Editing an antibody against a phage protein

A phenylalanine sat on a helix in the middle of the site on this phage protein, with a run of acidic residues on one side and a short, mostly polar loop on the other. The binder was an antibody Fv, made of heavy and light variable domains.

Target sequence: MQLTIKNKDLNTLYRVLDKIKITNMRANRGRAKLLAKVVDKINEYAKDETDLIDMYAAKDKDDKFVIDEHKNIKLADPAKLDELNDLLNELADEEIVIKGGEYSKRFIDFLNFLEECEDEFTSSEIILIDNILEQFEESKKGE

Starting design: VH: EVQLVQSGAEVKKPGASVKVSCKASGYDLADLNIHWVRQAPGQGLEWMGRIRLLRGVTNYAQKFQGRVTMTRDTSISTAYMELSRLRSDDTAVYYCARPKRSYWGQGTLVTVSS VL: QSVLTQPPSVSEAPRQRVTISCSGSSSYFGGSTVHWYQQLPGKAPKLLIYYDTNRPAGVSDRFSGSKSGTSASLAISGLQSEDEADYYCAASNFIRKVTVFGGGTKLTVL

Here is the predicted structure of the unmutated complex.
Amino acid sequence: MQLTIKNKDLNTLYRVLDKIKITNMRANRGRAKLLAKVVDKINEYAKDETDLIDMYAAKDKDDKFVIDEHKNIKLADPAKLDELNDLLNELADEEIVIKGGEYSKRFIDFLNFLEECEDEFTSSEIILIDNILEQFEESKKGE
Amino acid sequence: EVQLVQSGAEVKKPGASVKVSCKASGYDLADLNIHWVRQAPGQGLEWMGRIRLLRGVTNYAQKFQGRVTMTRDTSISTAYMELSRLRSDDTAVYYCARPKRSYWGQGTLVTVSS
Amino acid sequence: QSVLTQPPSVSEAPRQRVTISCSGSSSYFGGSTVHWYQQLPGKAPKLLIYYDTNRPAGVSDRFSGSKSGTSASLAISGLQSEDEADYYCAASNFIRKVTVFGGGTKLTVL
Repeated sequence: MQLTIKNKDLNTLYRVLDKIKITNMRANRGRAKLLAKVVDKINEYAKDETDLIDMYAAKDKDDKFVIDEHKNIKLADPAKLDELNDLLNELADEEIVIKGGEYSKRFIDFLNFLEECEDEFTSSEIILIDNILEQFEESKKGE
Repeated sequence: EVQLVQSGAEVKKPGASVKVSCKASGYDLADLNIHWVRQAPGQGLEWMGRIRLLRGVTNYAQKFQGRVTMTRDTSISTAYMELSRLRSDDTAVYYCARPKRSYWGQGTLVTVSS
Repeated sequence: QSVLTQPPSVSEAPRQRVTISCSGSSSYFGGSTVHWYQQLPGKAPKLLIYYDTNRPAGVSDRFSGSKSGTSASLAISGLQSEDEADYYCAASNFIRKVTVFGGGTKLTVL
């Protein structure tokens, strides 16, 4: 079992998983393992963002980012701002894959629970949950 | 405040079908599930099934497989439960609900008598 | 087919504590979340406890839930005459995709 998630949706998925108040051993173990993998992907995304910013940022004598008067990172070449933003947007829209691996049964237990989960969610969280459940339903059809 | 408003009481003969509607109002969230639960006079609650509203995916209690159909029309925020080949022991109040959030319709009395 | 067993009735004096049990098979409970409902005469059920132990907003902390491998319990402390009602457990099994209600327990406050 695997899930495809955009980098920009990882924080929303984290909030969904963190807010769920389930104590059932099977479902909660799946939630916890999925949450751990989401944290790993958030850290990878944050590093990739920093690496992109590092390629464009002005640096001081200590190799630290120069901060302007508005608390923003100063670019070495201000004319490249649109280029950096395009790359950051492309990275945010990049799809990553979260695989169950050795925990695939636990992921399935959690996704089965998520279908009956009626915790209170924001509209963006509900849209993400619907996408995840659609992927789960499609994986059942393909076996 | 979310409200689930059901269609009115019905009287049916054995062998007929009944279709009960359940309209959600109060906010336009994409609710994940609507459940149908019935209660015969003087008896306990009996789960019939549920429908996931966004995709129309259903799960039915084994007792009602082949006789119950749950559908929805998301454009008017309305779920439906249809029970066919009615018998006298199908006489009950039928509820639509989001039971884990304590949202219950007012109930629809269906009376099956010859 | 899964069955949840509740005592048909319980009674206790005002201000006392009562516990209502709900028993099921270990295989069904292992894949389930348990919920508790209060039903006053002529009214739709009201949620008291969901996901085994959680209280929704607006439900008094006099109500508490617990669950083990084959059993769940609803405890009501500080009994009041308004607590006279029918109480139902429900187990939603997320592996089998079904929900089962217990037979209900009539609470009398003497």

Nothing was measured in a lab: every structure and every effect came from computational prediction. Numbering runs sequentially along each chain, not by an antibody scheme. Binder residues are marked heavy or light, and all others, such as that central Phe113, belong to the target.

Design 1 changed heavy Arg55 to Tyr in CDR-H2, where the arginine formed salt bridges with Asp130 and Glu134. With this edit, engagement with the target was predicted to be impaired. Tyrosine packed against and hydrogen-bonded to Glu134 but lost Asp130. A neutral ring probably could not replace a positive charge between these carboxylates.

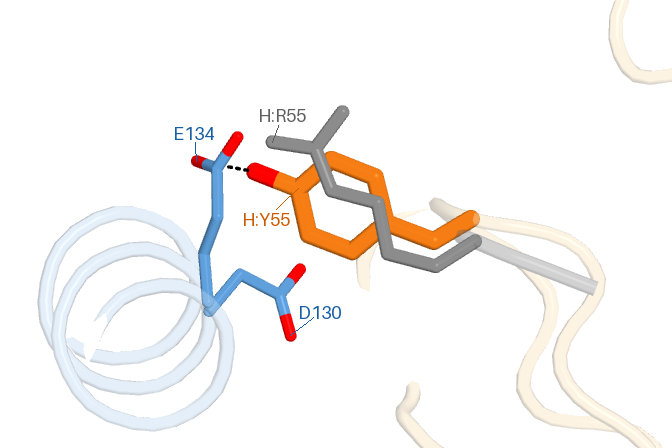
Heavy Arg55 to Tyr near Asp130 and Glu134, with the old side chain gray, the new one orange and target residues blue. Only one of the repeated predictions is pictured each time, with dashes for its possible hydrogen bonds; only those that persist from model to model count as bonds in the text.

Design 2 changed the same salt-bridging heavy Arg55 to Gln, along with light Tyr50 to Trp, a framework position that grazed Lys21 and Asp119. The predicted effect on binding was strongly negative. No reliable pose emerged, so the lost charge and the added bulk could not be judged separately.

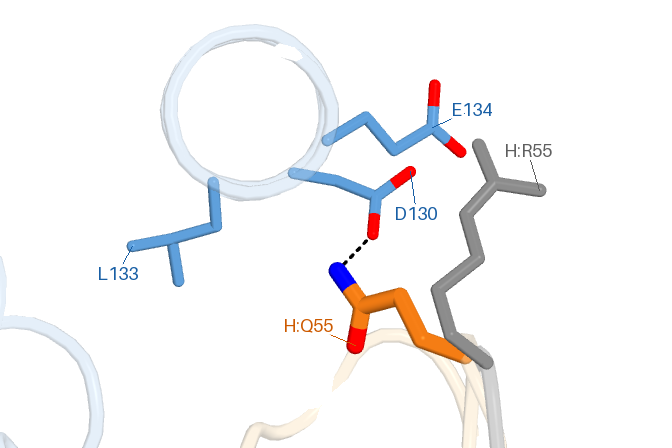
Heavy Arg55 to Gln, with Asp130, Leu133 and Glu134.

Design 3 changed light Tyr51 to Lys in CDR-L2. The tyrosine packed against Lys21 and Phe113 and hydrogen-bonded to Asp119 and the Glu118 backbone. Predicted binding after the edit was much weaker. The complex could not be modelled with confidence, which suggested that a flexible cation was a poor substitute for a flat ring with a hydroxyl.

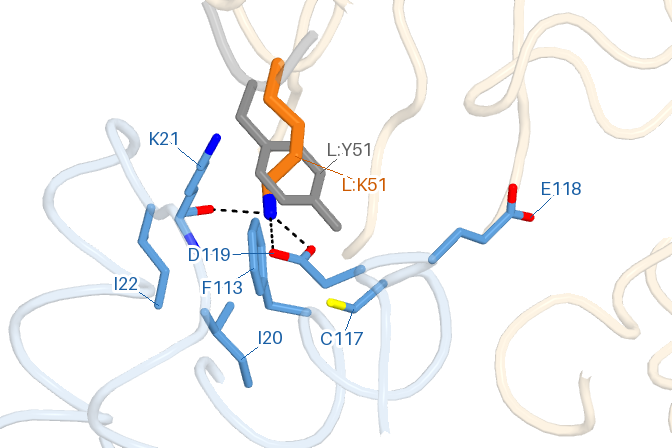
Light Tyr51 to Lys, with Lys21, Phe113, Glu118 and Asp119.

Design 4 changed heavy Arg52 to Gln, at a CDR-H2 position that formed a salt bridge with Asp130. The binder's engagement was expected to suffer. Glutamine only brushed Glu115, and heavy Arg50 lost its own salt bridge to that residue. The shorter, neutral side chain seemed less suited to this acidic surface.

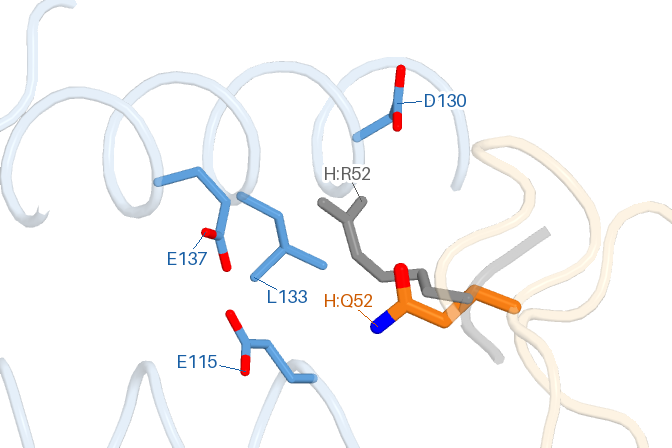
Heavy Arg52 to Gln, with Glu115, Asp130, Leu133 and Glu137.

Design 5 changed light Phe94 to Asn in CDR-L3, where the ring lay against Asn24, Ala27, Asp109, Asn112 and Phe113. The computed effect on binding was strongly negative. There was no trustworthy pose to inspect, but a small amide presumably could not cover the same broad patch.

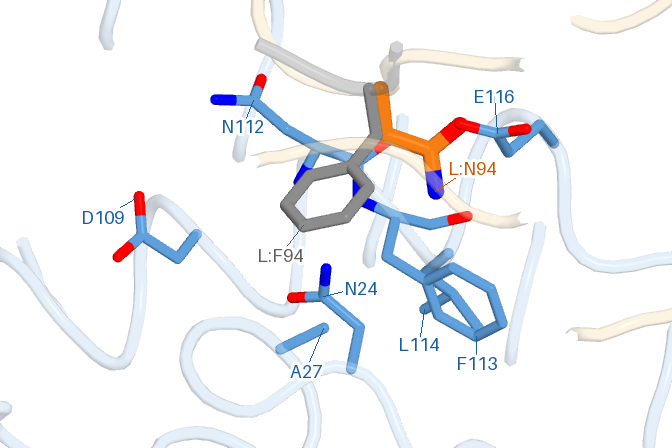
Light Phe94 to Asn, overlaid on the earlier design's pose, with Asn24, Ala27, Asp109, Asn112 and Phe113.

Design 6 changed heavy Asn33 to Asp and heavy Lys100 to Arg. The asparagine, in CDR-H1, hydrogen-bonded to the Glu115 backbone, while the lysine, in CDR-H3, paired with Glu116 and packed on Glu118. Modelled binding was far weaker, and the pose was uncertain. An aspartate among glutamates may have been repelled, though either edit could have been responsible.

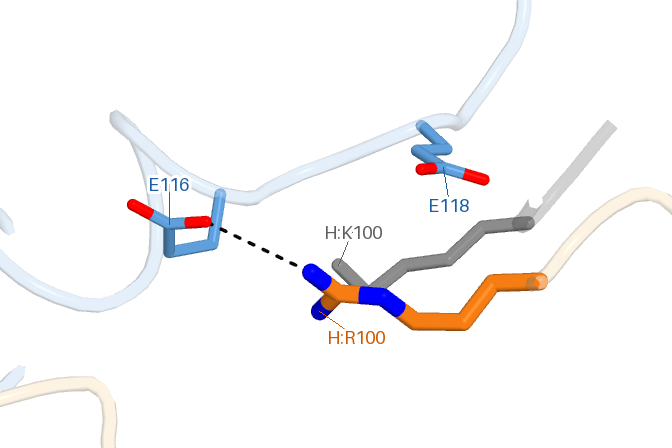
Heavy Lys100 to Arg, with Glu116 and Glu118.

Design 7 changed heavy Asn33 to Leu, again replacing the side chain that bonded to the Glu115 backbone. With this edit, engagement was predicted to be enhanced. Leucine packed against Glu116 and Glu118, probably exploiting the nonpolar carbons that even acidic side chains offer. Heavy Arg52 left Asp130 for the Glu115 backbone, and the heavy Lys100 backbone bonded to Glu118. This became the best design so far and the base for further edits.

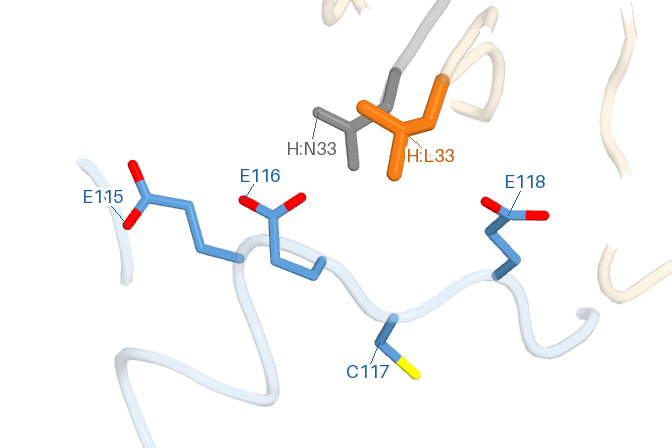
Heavy Asn33 to Leu, with Glu115, Glu116, Cys117 and Glu118.

Design 8 changed heavy Arg52, now bonded to the Glu115 backbone, to His, and light Phe29, which skimmed Asn24 from CDR-L1, to Gln. The predicted effect was negative. Histidine hardly reached Glu115, glutamine made no lasting contact, and heavy Arg55 lost its salt bridge to Glu134. As in design 4, arginine's reach may have been missed, although the light edit clouded the comparison.

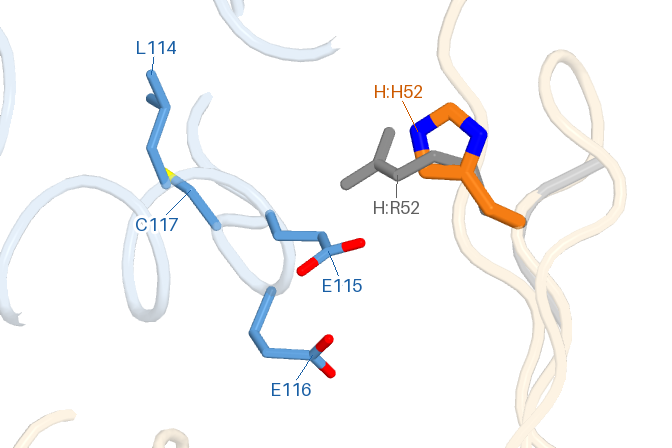
Heavy Arg52 to His, with Leu114, Glu115, Glu116 and Cys117.

Design 9 changed heavy Lys100 to Arg and light Asn54 to Asp. The lysine contacted Glu118 and the Glu116 backbone, and the asparagine, in CDR-L2, bonded to the Lys21 backbone. Computed binding was much weaker. Arginine gained a salt bridge to Glu118, but aspartate lost the backbone bond, and light Tyr51 slipped off Ile22 and Asp119. Aspartate cannot donate a hydrogen bond as an amide does, which may have mattered, but neither edit was tested alone.

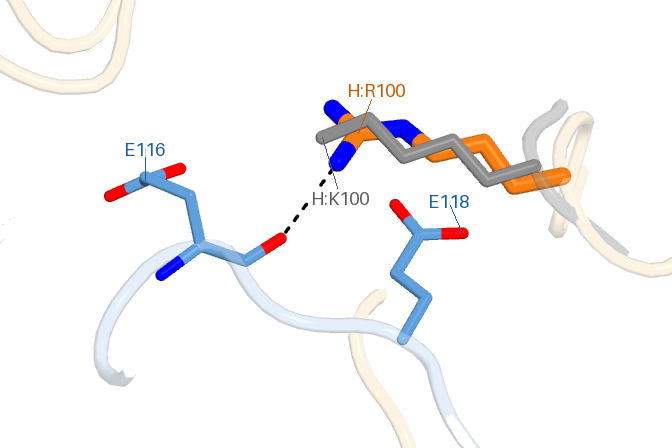
Heavy Lys100 to Arg, with Glu116 and Glu118.

Design 10 changed light Ser32 to Asn and light Phe94 to Tyr. The serine's backbone, in CDR-L1, bonded to Asn24, and the phenylalanine covered Asn24, Ala27, Asn112 and Phe113. With both edits, engagement was expected to be severely impaired. Tyrosine kept that packing and added a hydrogen bond to Asn24, yet the backbones of light Gly30 and light residue 32 both let go of Asn24. Either edit might have disturbed the fit around it.

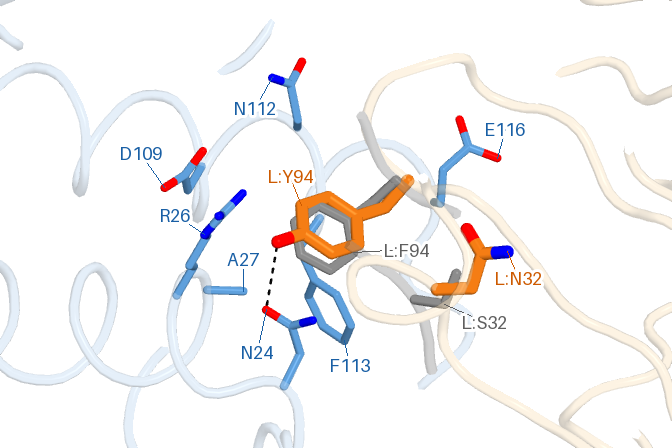
Light Phe94 to Tyr and light Ser32 to Asn, with Asn24, Ala27, Asn112, Phe113 and Glu116.

Design 11 changed light Phe29, at the edge of Asn24, to Leu, and light Asp52, which hydrogen-bonded to Thr23 from CDR-L2, to Phe. The modelled effect was strongly negative. Leucine had no stable contact, and the new ring only grazed Thr23. Light Ser32 and light Asn54 also lost their bonds to the target loop. A bulky, nonpolar group plausibly fitted badly there, though its share of the loss was unknown.

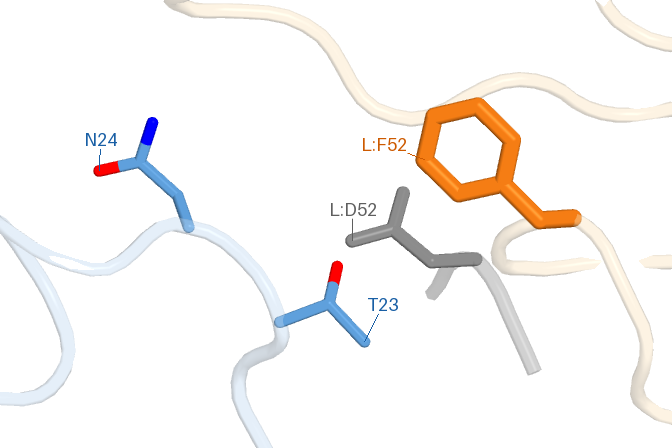
Light Asp52 to Phe, with Thr23 and Asn24.

Design 12 changed light Ser92 to Leu and light Lys97 to His, both in CDR-L3. The serine had no steady partner, while the lysine bonded to Asn112 and formed salt bridges with Glu115 and Glu116. Predicted binding was stronger. Leucine packed on Glu116, and histidine both packed against and hydrogen-bonded to Asn112, Glu115 and Glu116. Heavy Lys100 also gained a salt bridge to Asp119. Closer packing may have outweighed the lost charge, but the credit belonged to the pair, which was carried forward in the best design so far.

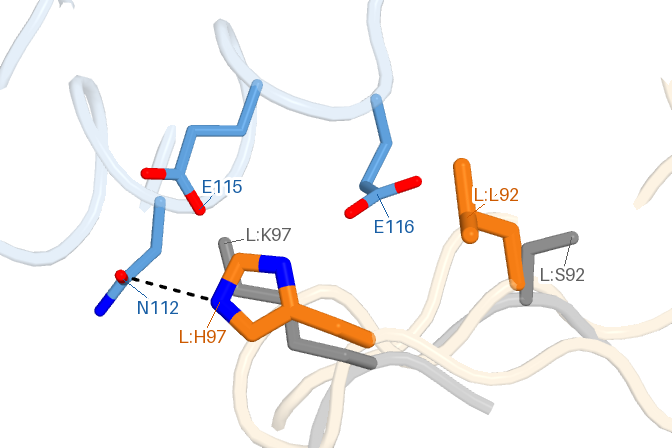
Light Lys97 to His and light Ser92 to Leu, with Asn112, Glu115 and Glu116.

Design 13 changed heavy Asp28 to Asn, at a CDR-H1 position with no persistent target contact. Engagement was predicted to be roughly preserved. Asparagine reached the Phe121 backbone, but a hydrogen bond at the rim may merely replace one to water. The edit was not kept.

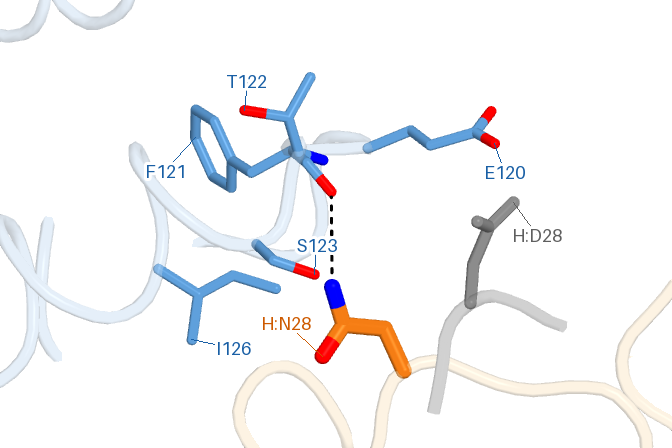
Heavy Asp28 to Asn, with Glu120, Phe121, Thr122, Ser123 and Ile126.

Design 14 changed light Tyr51 to Phe. Here the tyrosine packed on Lys21, Ile22, Phe113 and Asp119, and hydrogen-bonded to Asp119 and, through its backbone, to Thr23. The computed effect was strongly negative. Phenylalanine retained Lys21, Thr23 and Phe113 but lost Ile22 and Asp119. Since only the hydroxyl had been removed, its bond to Asp119 probably helped to seat the ring.

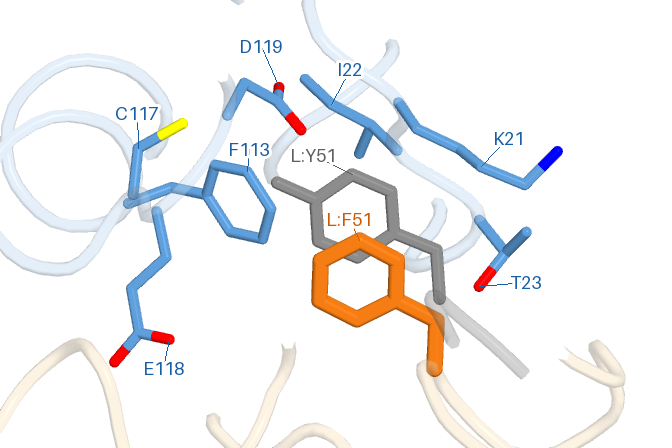
Light Tyr51 to Phe, with Lys21, Ile22, Thr23, Phe113 and Asp119.

Design 15 changed light Thr33, which packed on Ile22 from CDR-L1, to Arg, and light Asn54, bonded to the Lys21 backbone, to Gln. Modelled binding was far weaker. Arginine reached Phe113 and Glu116 but left Ile22, and glutamine found no regular partner. Light Ser32 lost Asn24, and light Tyr51 lost its packing on Lys21 and Ile22. One or both longer side chains may have pushed the light chain off that loop.

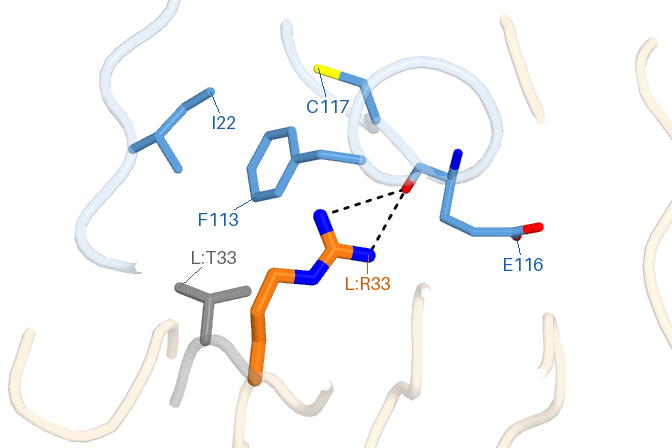
Light Thr33 to Arg, with Ile22, Phe113, Glu116 and Cys117.

The best design overall was design 12, which carried heavy Asn33 to Leu, light Ser92 to Leu and light Lys97 to His. Its interface was modelled with confidence, and it was predicted to bind far better than the start.

Final design: VH: EVQLVQSGAEVKKPGASVKVSCKASGYDLADLLIHWVRQAPGQGLEWMGRIRLLRGVTNYAQKFQGRVTMTRDTSISTAYMELSRLRSDDTAVYYCARPKRSYWGQGTLVTVSS VL: QSVLTQPPSVSEAPRQRVTISCSGSSSYFGGSTVHWYQQLPGKAPKLLIYYDTNRPAGVSDRFSGSKSGTSASLAISGLQSEDEADYYCAALNFIRHVTVFGGGTKLTVL

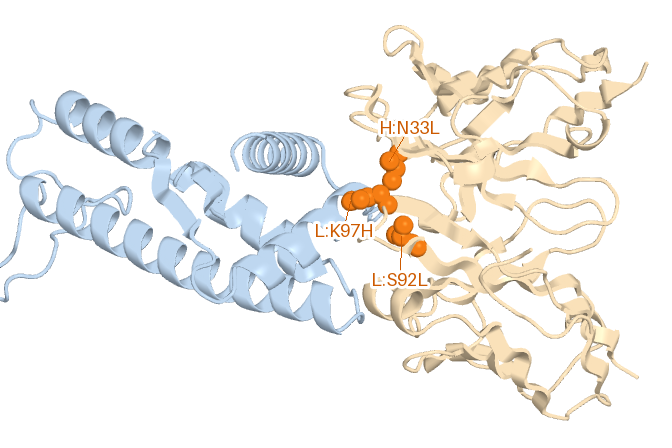
The whole final complex, with the target pale blue, the binder pale orange and side chains that differ from the start as orange spheres.

For this target, the predictions favored aromatic rings beside Phe113: phenylalanine at light 94, and tyrosine at light 51 with its hydroxyl available to Asp119. They favored arginine at heavy 55 for Asp130 and Glu134, and at heavy 52 for the Glu115 backbone. Around Glu115 to Glu118 they favored packing as well as charge, with leucine at heavy 33 and the pairing of leucine at light 92 with histidine at light 97, alongside the retained heavy Lys100.

Along the loop from Lys21 to Asn24, the predictions favored keeping the small polar light Ser32, Thr33, Asp52 and Asn54, although these were only ever changed in paired edits. They argued against bulkier side chains on that loop, against removing either arginine or altering either key ring, and against gaining a new contact at the expense of the existing hydrogen bonds to Lys21, Thr23 and Asn24.